Interviewer: The target is a PTS sugar transporter protein from Bacillaceae, possibly a single domain, with this sequence: MRSKKTLIHAAVDINQTANQFKSSIVLVMDNKVVDAKSMLGLSNSVLTSDFFRLEIYGEDAEEAKKAMRDVFLSNGLPVEISNK

The starting design is a 93-residue minibinder: HHHHPSPEDLEVLKEVVELLKIVVKLLEKLLKKIEKYGKTEEDEDEFEPIFYLYLYTLQKFEKYKQKNGNVGTGKAEELKNKANKLLFKIVYN

A model of the two together, with the target as the first chain:
């Protein structure tokens, strides 16, 4: 299990990355959708979940998908990005 | 016709602005210390409670915005953007 300090750093890193893109970047959970560009929502998700599924839509979506995979990987967090 | 926040809502917004000012001040102080002396484990211990104070403040701000939209939120949004930039600088220092 990662320390809370490591997860906080991950949340800040992921949030900054998401905000670089025009695309919609959301974490999809069983019963809610969380905006990765929201520090509050993203941090709550990162601190409480072991698995992350993203949906990304927009004109720069392909660049955003690559960056989001990279930032989750660099922070040691598994992620799945929906291909629709 | 525009929505008018209640006096109680305006007190919440005032509290949010004051808490954000505190968060920004603490982050600026911590960042200056890190930039001058290098990042230490004690700095990580100092960072964590500031981050949770920030999240607490954002929760109050979000509740205000759910009820009132962006009425009167300019200063709080400015401080929120500043806090986010400081957080990133601390994490990547």
């Amino acid at each position: 299990m990662r320390s809370k300090k490591t997860l906080i750093h991950a949340a800040v890193d992921i949030n900054q990355t998401a905000n670089q893109f025009k695309s919609s970047i959301v974490l999809v959970m069983d019963n809610k959708v969380v905006d990765a560009k929201s520090m509050l929502g993203l941090s709550n998700s990162v601190l409480t979940s072991d698995f992350f599924r993203l949906e990304i839509y927009g004109e720069d979506a392909e660049e955003a998908k690559k960056a989001m995979r990279d930032v989750f990987l660099s922070n040691g967090l598994p992620v799945e990005i929906s291909n629709k | 016709h525009h929505h008018h926040p209640s006096p109680e809502d305006l007190e919440v917004l005032k509290e949010v602005v004051e808490l954000l000012k505190i968060v920004v001040k603490l982050l600026e102080k911590l960042l200056k210390k890190i930039e001058k002396y290098g990042k230490t484990e004690e700095d990580e211990d100092e960072f964590e409670p500031i981050f949770y104070l920030y999240l607490y403040t954002l929760q109050k701000f979000e509740k205000y915005k759910q009820k009132n939209g962006n009425v009167g939120t300019g200063k709080a949004e400015e401080l929120k953007n500043k806090a986010n930039k400081l957080l990133f600088k601390i994490v990547y220092n």

Where do they meet?

Designer: On a helical face of the target. From the binder's second helix, Phe51, Leu55 and Leu58 cover a largely hydrophobic patch of target Ile8, Val12, Met39, Leu40 and Ser43, while Glu41 and Asp45 form salt bridges with target Lys5. The third helix lies against target His9, Val12, Asp13 and Gln16. All structures and effects here are a structural model's predictions, plausible but unverified by experiment.

Interviewer: Each candidate mutates the template, meaning the best design so far. How does Leu58Trp bind compared with it?

Designer: More weakly, in the prediction. Leu58 rests on target Met39 and Leu40, and with tryptophan there is no reliable placement of the binder. The large ring probably doesn't fit.

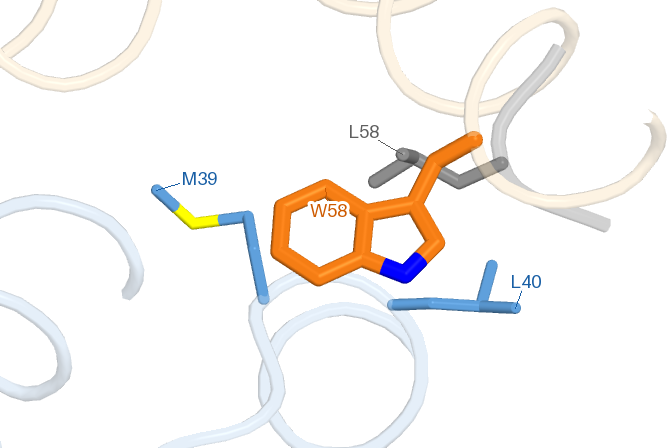
Leu58Trp near target Met39 and Leu40, with the old side chain gray, the new one orange and target residues blue. Here and below, any dashes link polar atoms that lie close in one sampled model; the discussion ignores those that don't recur across predictions.

Interviewer: Does Phe88Tyr make a better binder?

Designer: Yes, a far better one, as modelled. On the third helix, Phe88 only leans on target Gln16. Tyrosine packs against Val12, Asn15 and Gln16 and hydrogen-bonds to Asn15 and Asn19, while binder Tyr92 gains a bond to Gln16. The added hydroxyl seems to let one residue serve both a greasy surface and its polar rim. This becomes the template.

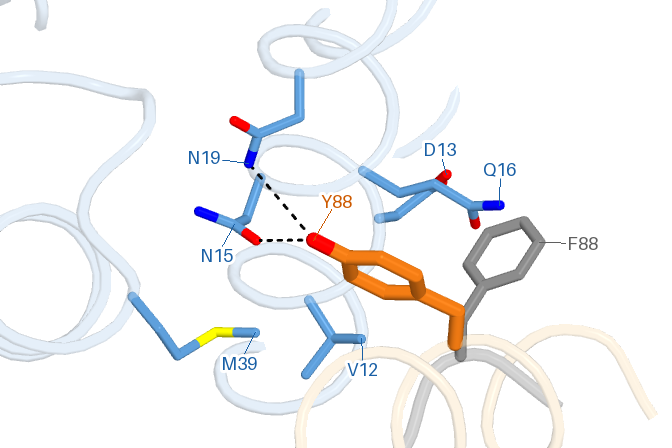
Phe88Tyr with target Val12, Asn15, Gln16 and Asn19.

Interviewer: Is Val91Gln likely to harm binding?

Designer: Yes, likely very harmful. Val91 sits against target His9 and Val12. Glutamine keeps both contacts and adds hydrogen bonds to His9, but binder Tyr92 stops packing on Asp13. New bonds apparently don't compensate for putting a longer, polar chain in a snug spot.

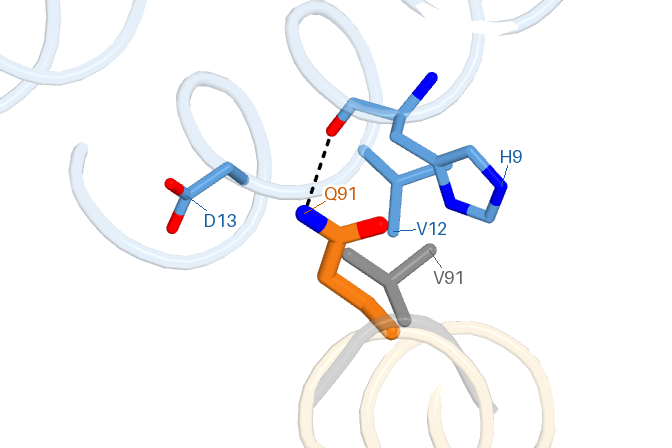
Val91Gln with target His9, Val12 and Asp13.

Interviewer: What does Tyr92His do to affinity?

Designer: It lowers predicted affinity. Tyr92 both packs against and hydrogen-bonds to target Asp13 and Gln16. Histidine, perhaps too short, keeps only the Asp13 bond, and binder Tyr88 loses its bond to Asn15.

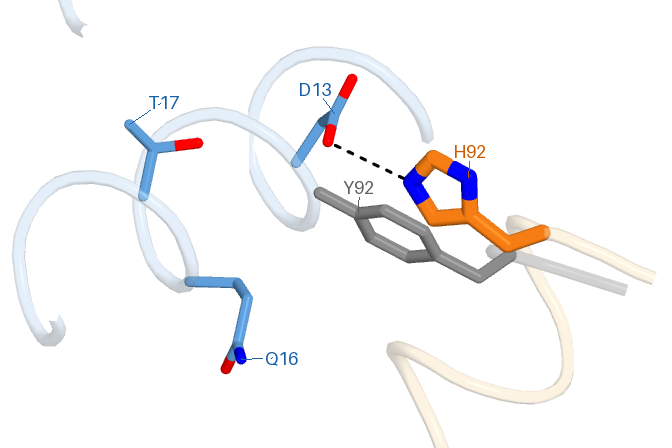
Tyr92His with target Asp13, Gln16 and Thr17.

Interviewer: How does Phe51Met+Tyr52Phe compare with the template?

Designer: It is predicted to bind far more weakly. Met51 keeps target Ile8, Val12 and Met39 but loses Ser43, while Phe52 keeps Ile8 and adds Leu47. Losing the central ring at 51 may be the cost, though this candidate can't separate the mutations.

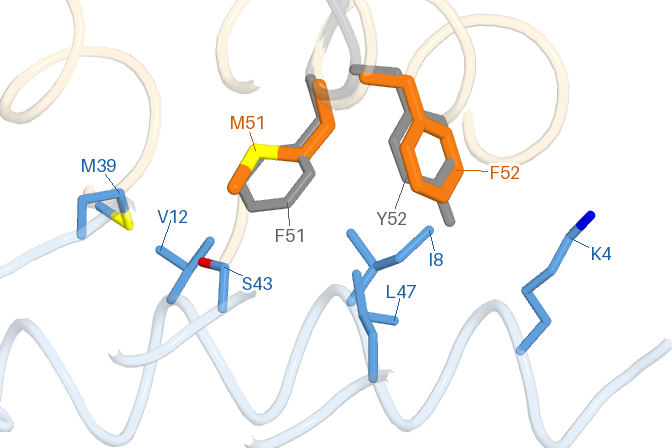
Phe51Met+Tyr52Phe with target Ile8, Val12, Met39, Ser43 and Leu47.

Interviewer: Is Tyr54Lys an improvement?

Designer: No, the model makes it much worse. Either residue only grazes target Met39, but with lysine, binder Phe51 loses its Met39 contact. Tyr54 may support the hydrophobic patch in a way a flexible, charged chain can't.

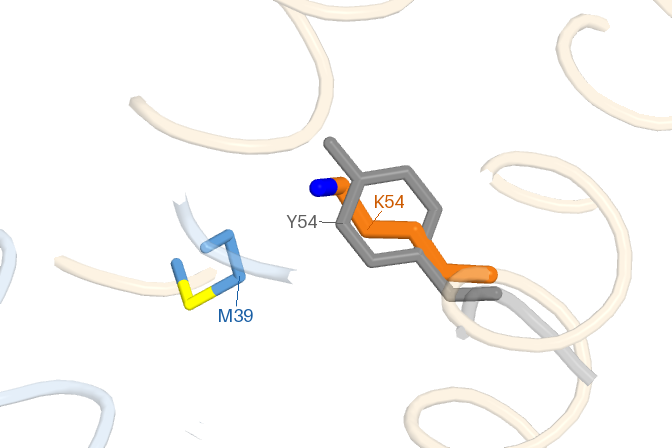
Tyr54Lys beside target Met39.

Interviewer: Would Asp45Glu hurt?

Designer: No, it's likely neutral. The salt bridge to target Lys5 disappears, and glutamate finds no lasting partner. That suggests this particular charge pair contributes little. The template keeps Asp45.

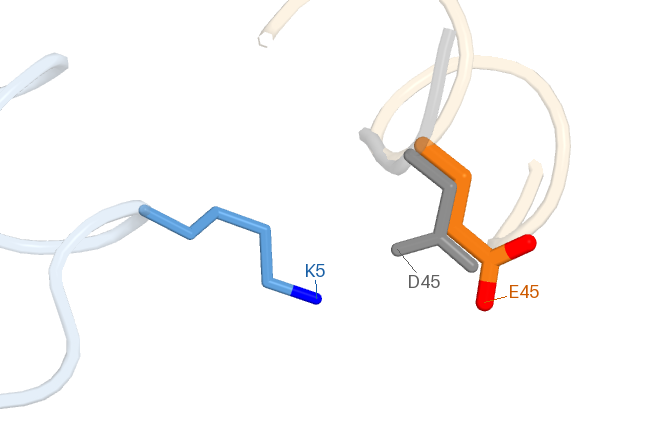
Asp45Glu beside target Lys5.

Interviewer: Tell me what Tyr88Gly+Val91Lys does to affinity.

Designer: It lowers it sharply in the model, and no convincing complex forms. Glycine removes the ring and hydroxyl that engage target Asn15, Gln16 and Asn19, while lysine brings a charge to His9 and Val12. Either could be responsible.

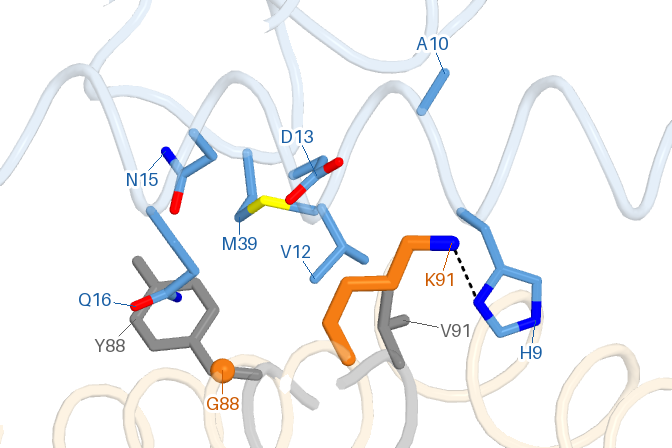
Tyr88Gly+Val91Lys with target His9, Val12, Asn15 and Gln16.

Interviewer: How does the Phe51Asp candidate bind?

Designer: Far more weakly than the template, by prediction, with no dependable binding position. Phe51 spans target Ile8, Val12, Met39 and Ser43. Aspartate would leave that surface uncovered and bury a charge among mostly nonpolar neighbors.

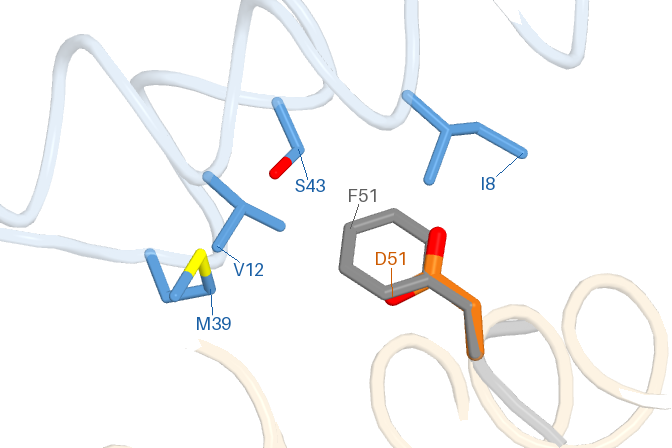
Phe51Asp laid onto the earlier design's pose, with target Ile8, Val12, Met39 and Ser43.

Interviewer: Does Lys39Glu+Leu58Phe improve the binder?

Designer: No, it's predicted to be far worse, and its placement becomes uncertain. The binder's Lys39, in a loop, only brushes target His9, whereas Leu58 lies on target Met39 and Leu40. Trouble from another ring at 58 would match the tryptophan result, but the charge reversal could matter too.

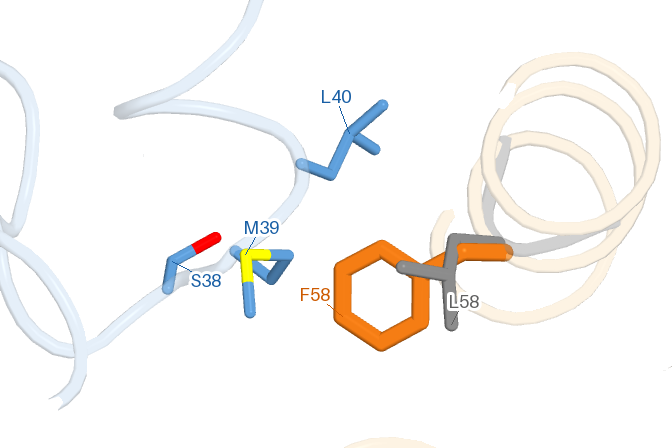
Leu58Phe laid onto the earlier design's pose, with target Ser38, Met39 and Leu40.

Interviewer: Is Phe61Leu likely to be harmful?

Designer: No, it's expected to be neutral. Neither side chain at this second-helix position keeps contact with the target, so the interface has little to lose. Phe61 stays.

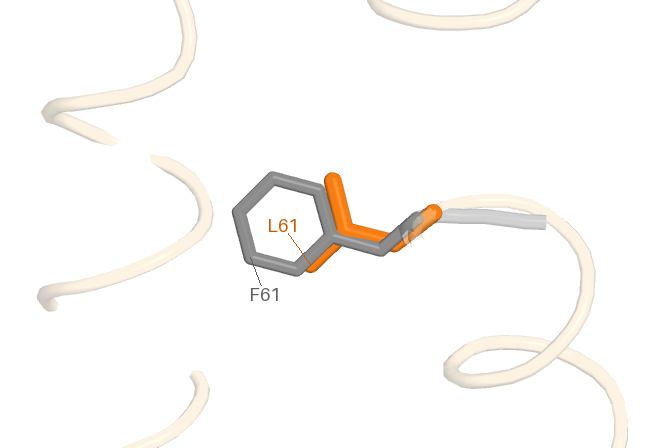
Phe61Leu, with no target residue close enough to draw.

Interviewer: What happens to affinity with Tyr88His?

Designer: The prediction drops steeply. Histidine still packs on target Val12 and Gln16, and bonds to Gln16, but the Asn15 and Asn19 bonds vanish, as does binder Tyr92's bond to Gln16. A polar ring alone seems insufficient without tyrosine's reach.

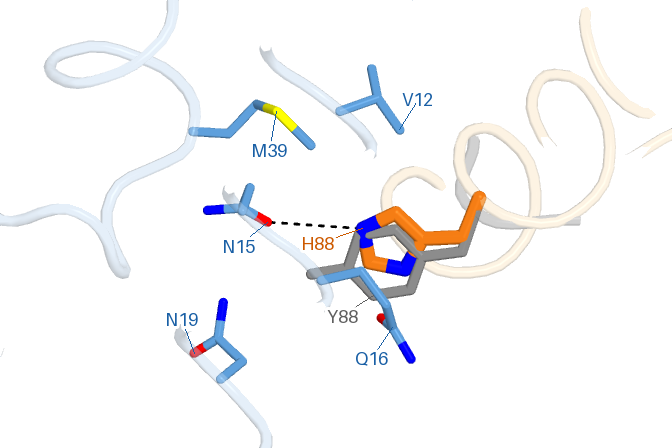
Tyr88His with target Val12, Asn15, Gln16 and Asn19.

Interviewer: Describe how Asn84Trp binds relative to the template.

Designer: Much more weakly, as computed, without a settled position on the target. Asn84, a turn from Tyr88, just skims target Met39. A slight contact needn't mean spare room, and tryptophan may crowd the interface.

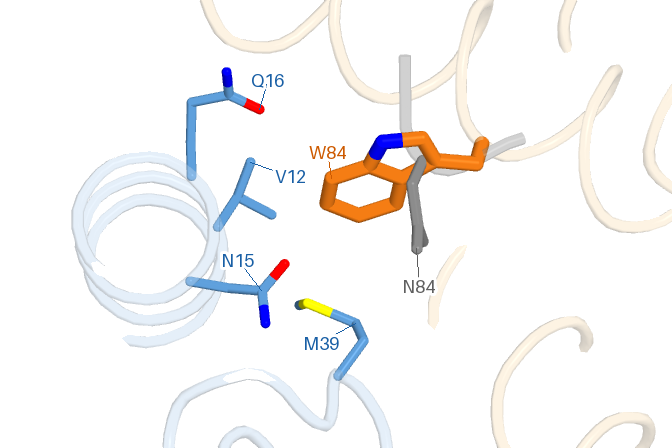
Asn84Trp with target Val12, Asn15, Gln16 and Met39.

Interviewer: Does Leu55Met make it a better binder?

Designer: No, it's predicted to be about the same. Methionine keeps target Leu40 but loses Ser43. Elsewhere, contacts with target Ile8 and Met39 go, and binder Tyr92 gains a bond to Asp13's backbone. A similarly sized hydrophobic chain seems acceptable here, but Leu55 stays.

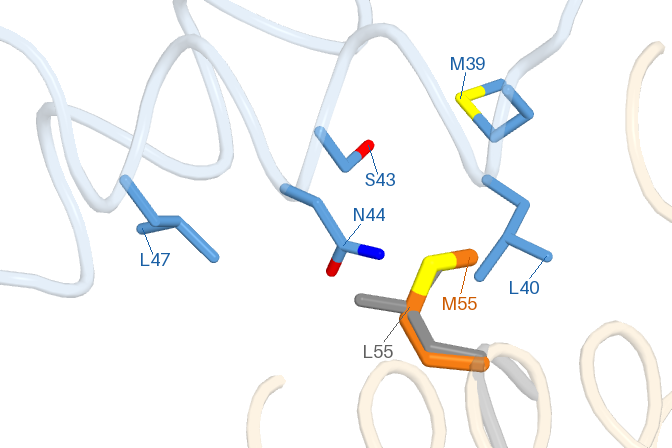
Leu55Met with target Met39, Leu40 and Ser43.

Interviewer: Is Leu87Ile likely to damage binding?

Designer: No, it's likely beneficial. In the template, Leu87 hardly reaches target Val12 and Met39. Isoleucine packs on Val12, and binder Tyr88 gains contact with Met39, although binder Phe47 leaves Ile8 and His9. Branching nearer the backbone may fill the space beside Val12 better. This is the new template.

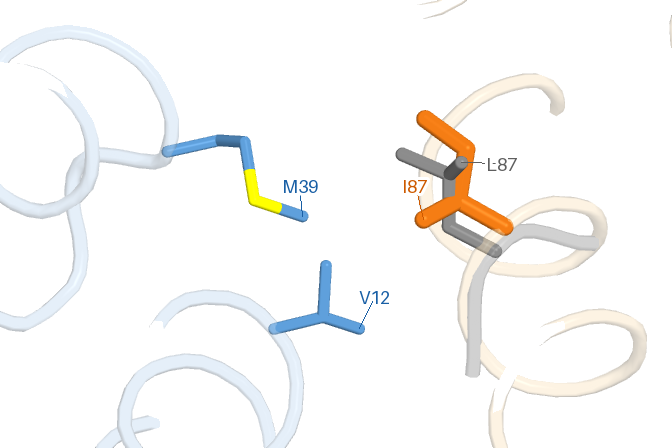
Leu87Ile with target Val12 and Met39.

Interviewer: What does Glu44Met do to affinity?

Designer: It reduces it, according to the model. Glu44, on the second helix, hydrogen-bonds to target His9. Methionine loses that bond and only glances off Lys5, so this polar edge seems to prefer a polar partner.

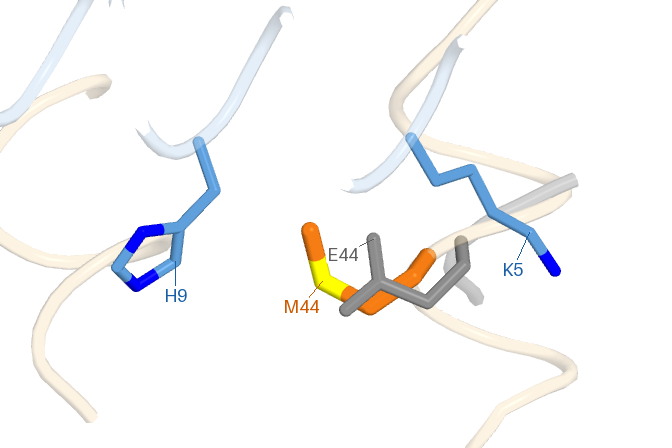
Glu44Met with target Lys5 and His9.

Interviewer: How does Phe51Thr compare?

Designer: Its predicted binding is far weaker, with no trustworthy arrangement of the complex. Threonine is uncharged, so buried charge can't be the whole problem at 51. It is probably too small and polar to bridge target Ile8, Val12, Met39 and Ser43.

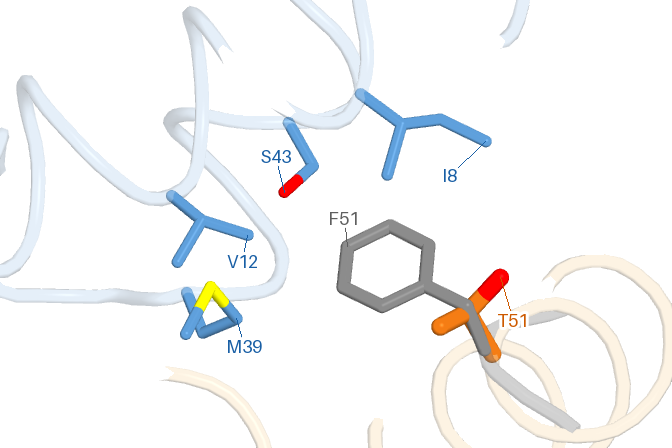
Phe51Thr laid onto the earlier design's pose, with target Ile8, Val12, Met39 and Ser43.

Interviewer: Does Pro49Ala+Tyr52Leu give a better binder?

Designer: Yes, the prediction improves, and both mutations enter the template. The contacts don't explain it: position 49 has no steady target contact either way, and Leu52 only grazes target Lys4 and Ile8, where Tyr52 packs on Ile8. Replacing proline may steady the second helix, but neither mutation can be credited alone.

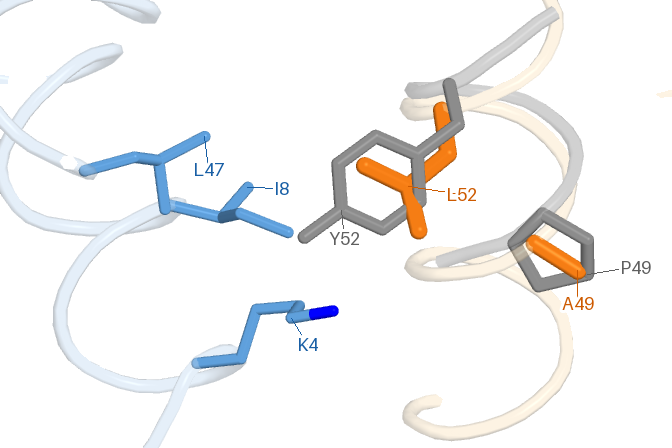
Pro49Ala+Tyr52Leu with target Lys4, Ile8 and Leu47.

Interviewer: Which design is best overall?

Designer: The one carrying Pro49Ala+Tyr52Leu+Leu87Ile+Phe88Tyr. Its interface is confidently modelled, and it is predicted to bind far better than the start.

Its sequence is: HHHHPSPEDLEVLKEVVELLKIVVKLLEKLLKKIEKYGKTEEDEDEFEAIFLLYLYTLQKFEKYKQKNGNVGTGKAEELKNKANKLIYKIVYN

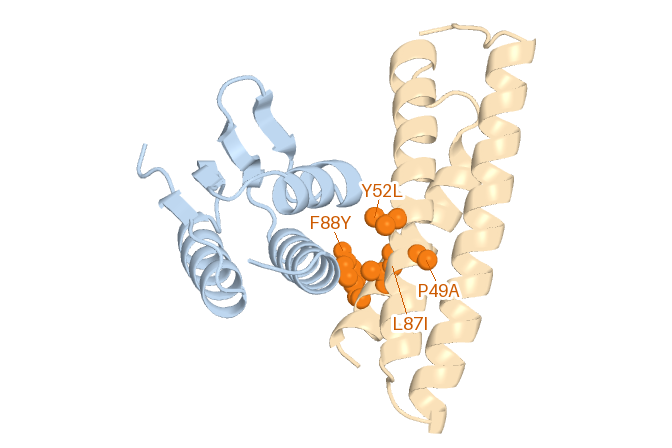
The final complex, with the target pale blue, the binder pale orange and side chains that differ from the start as orange spheres.

Interviewer: So what does this target want from a binder?

Designer: The predictions favor a closely fitted hydrophobic center with polar partners around it. That means phenylalanine at binder position 51 over target Ile8, Val12, Met39 and Ser43, isoleucine at 87 and valine at 91 against Val12, and medium-sized hydrophobic chains on Leu40: leucine or methionine at 55, leucine at 58. At the rim, they favor Tyr88 reaching target Asn15 and Asn19, Tyr92 engaging Asp13 and Gln16, and Glu44 bonding to His9. Ala49 and Leu52 are favored as a pair, while 45 and 61 tolerate conservative changes.

They argue against small polar residues at 51, lysine at 54, glutamine at 91, tryptophan at 58 or 84, and histidine in place of either rim tyrosine. Extra hydrogen bonds appear to help when they come with good packing.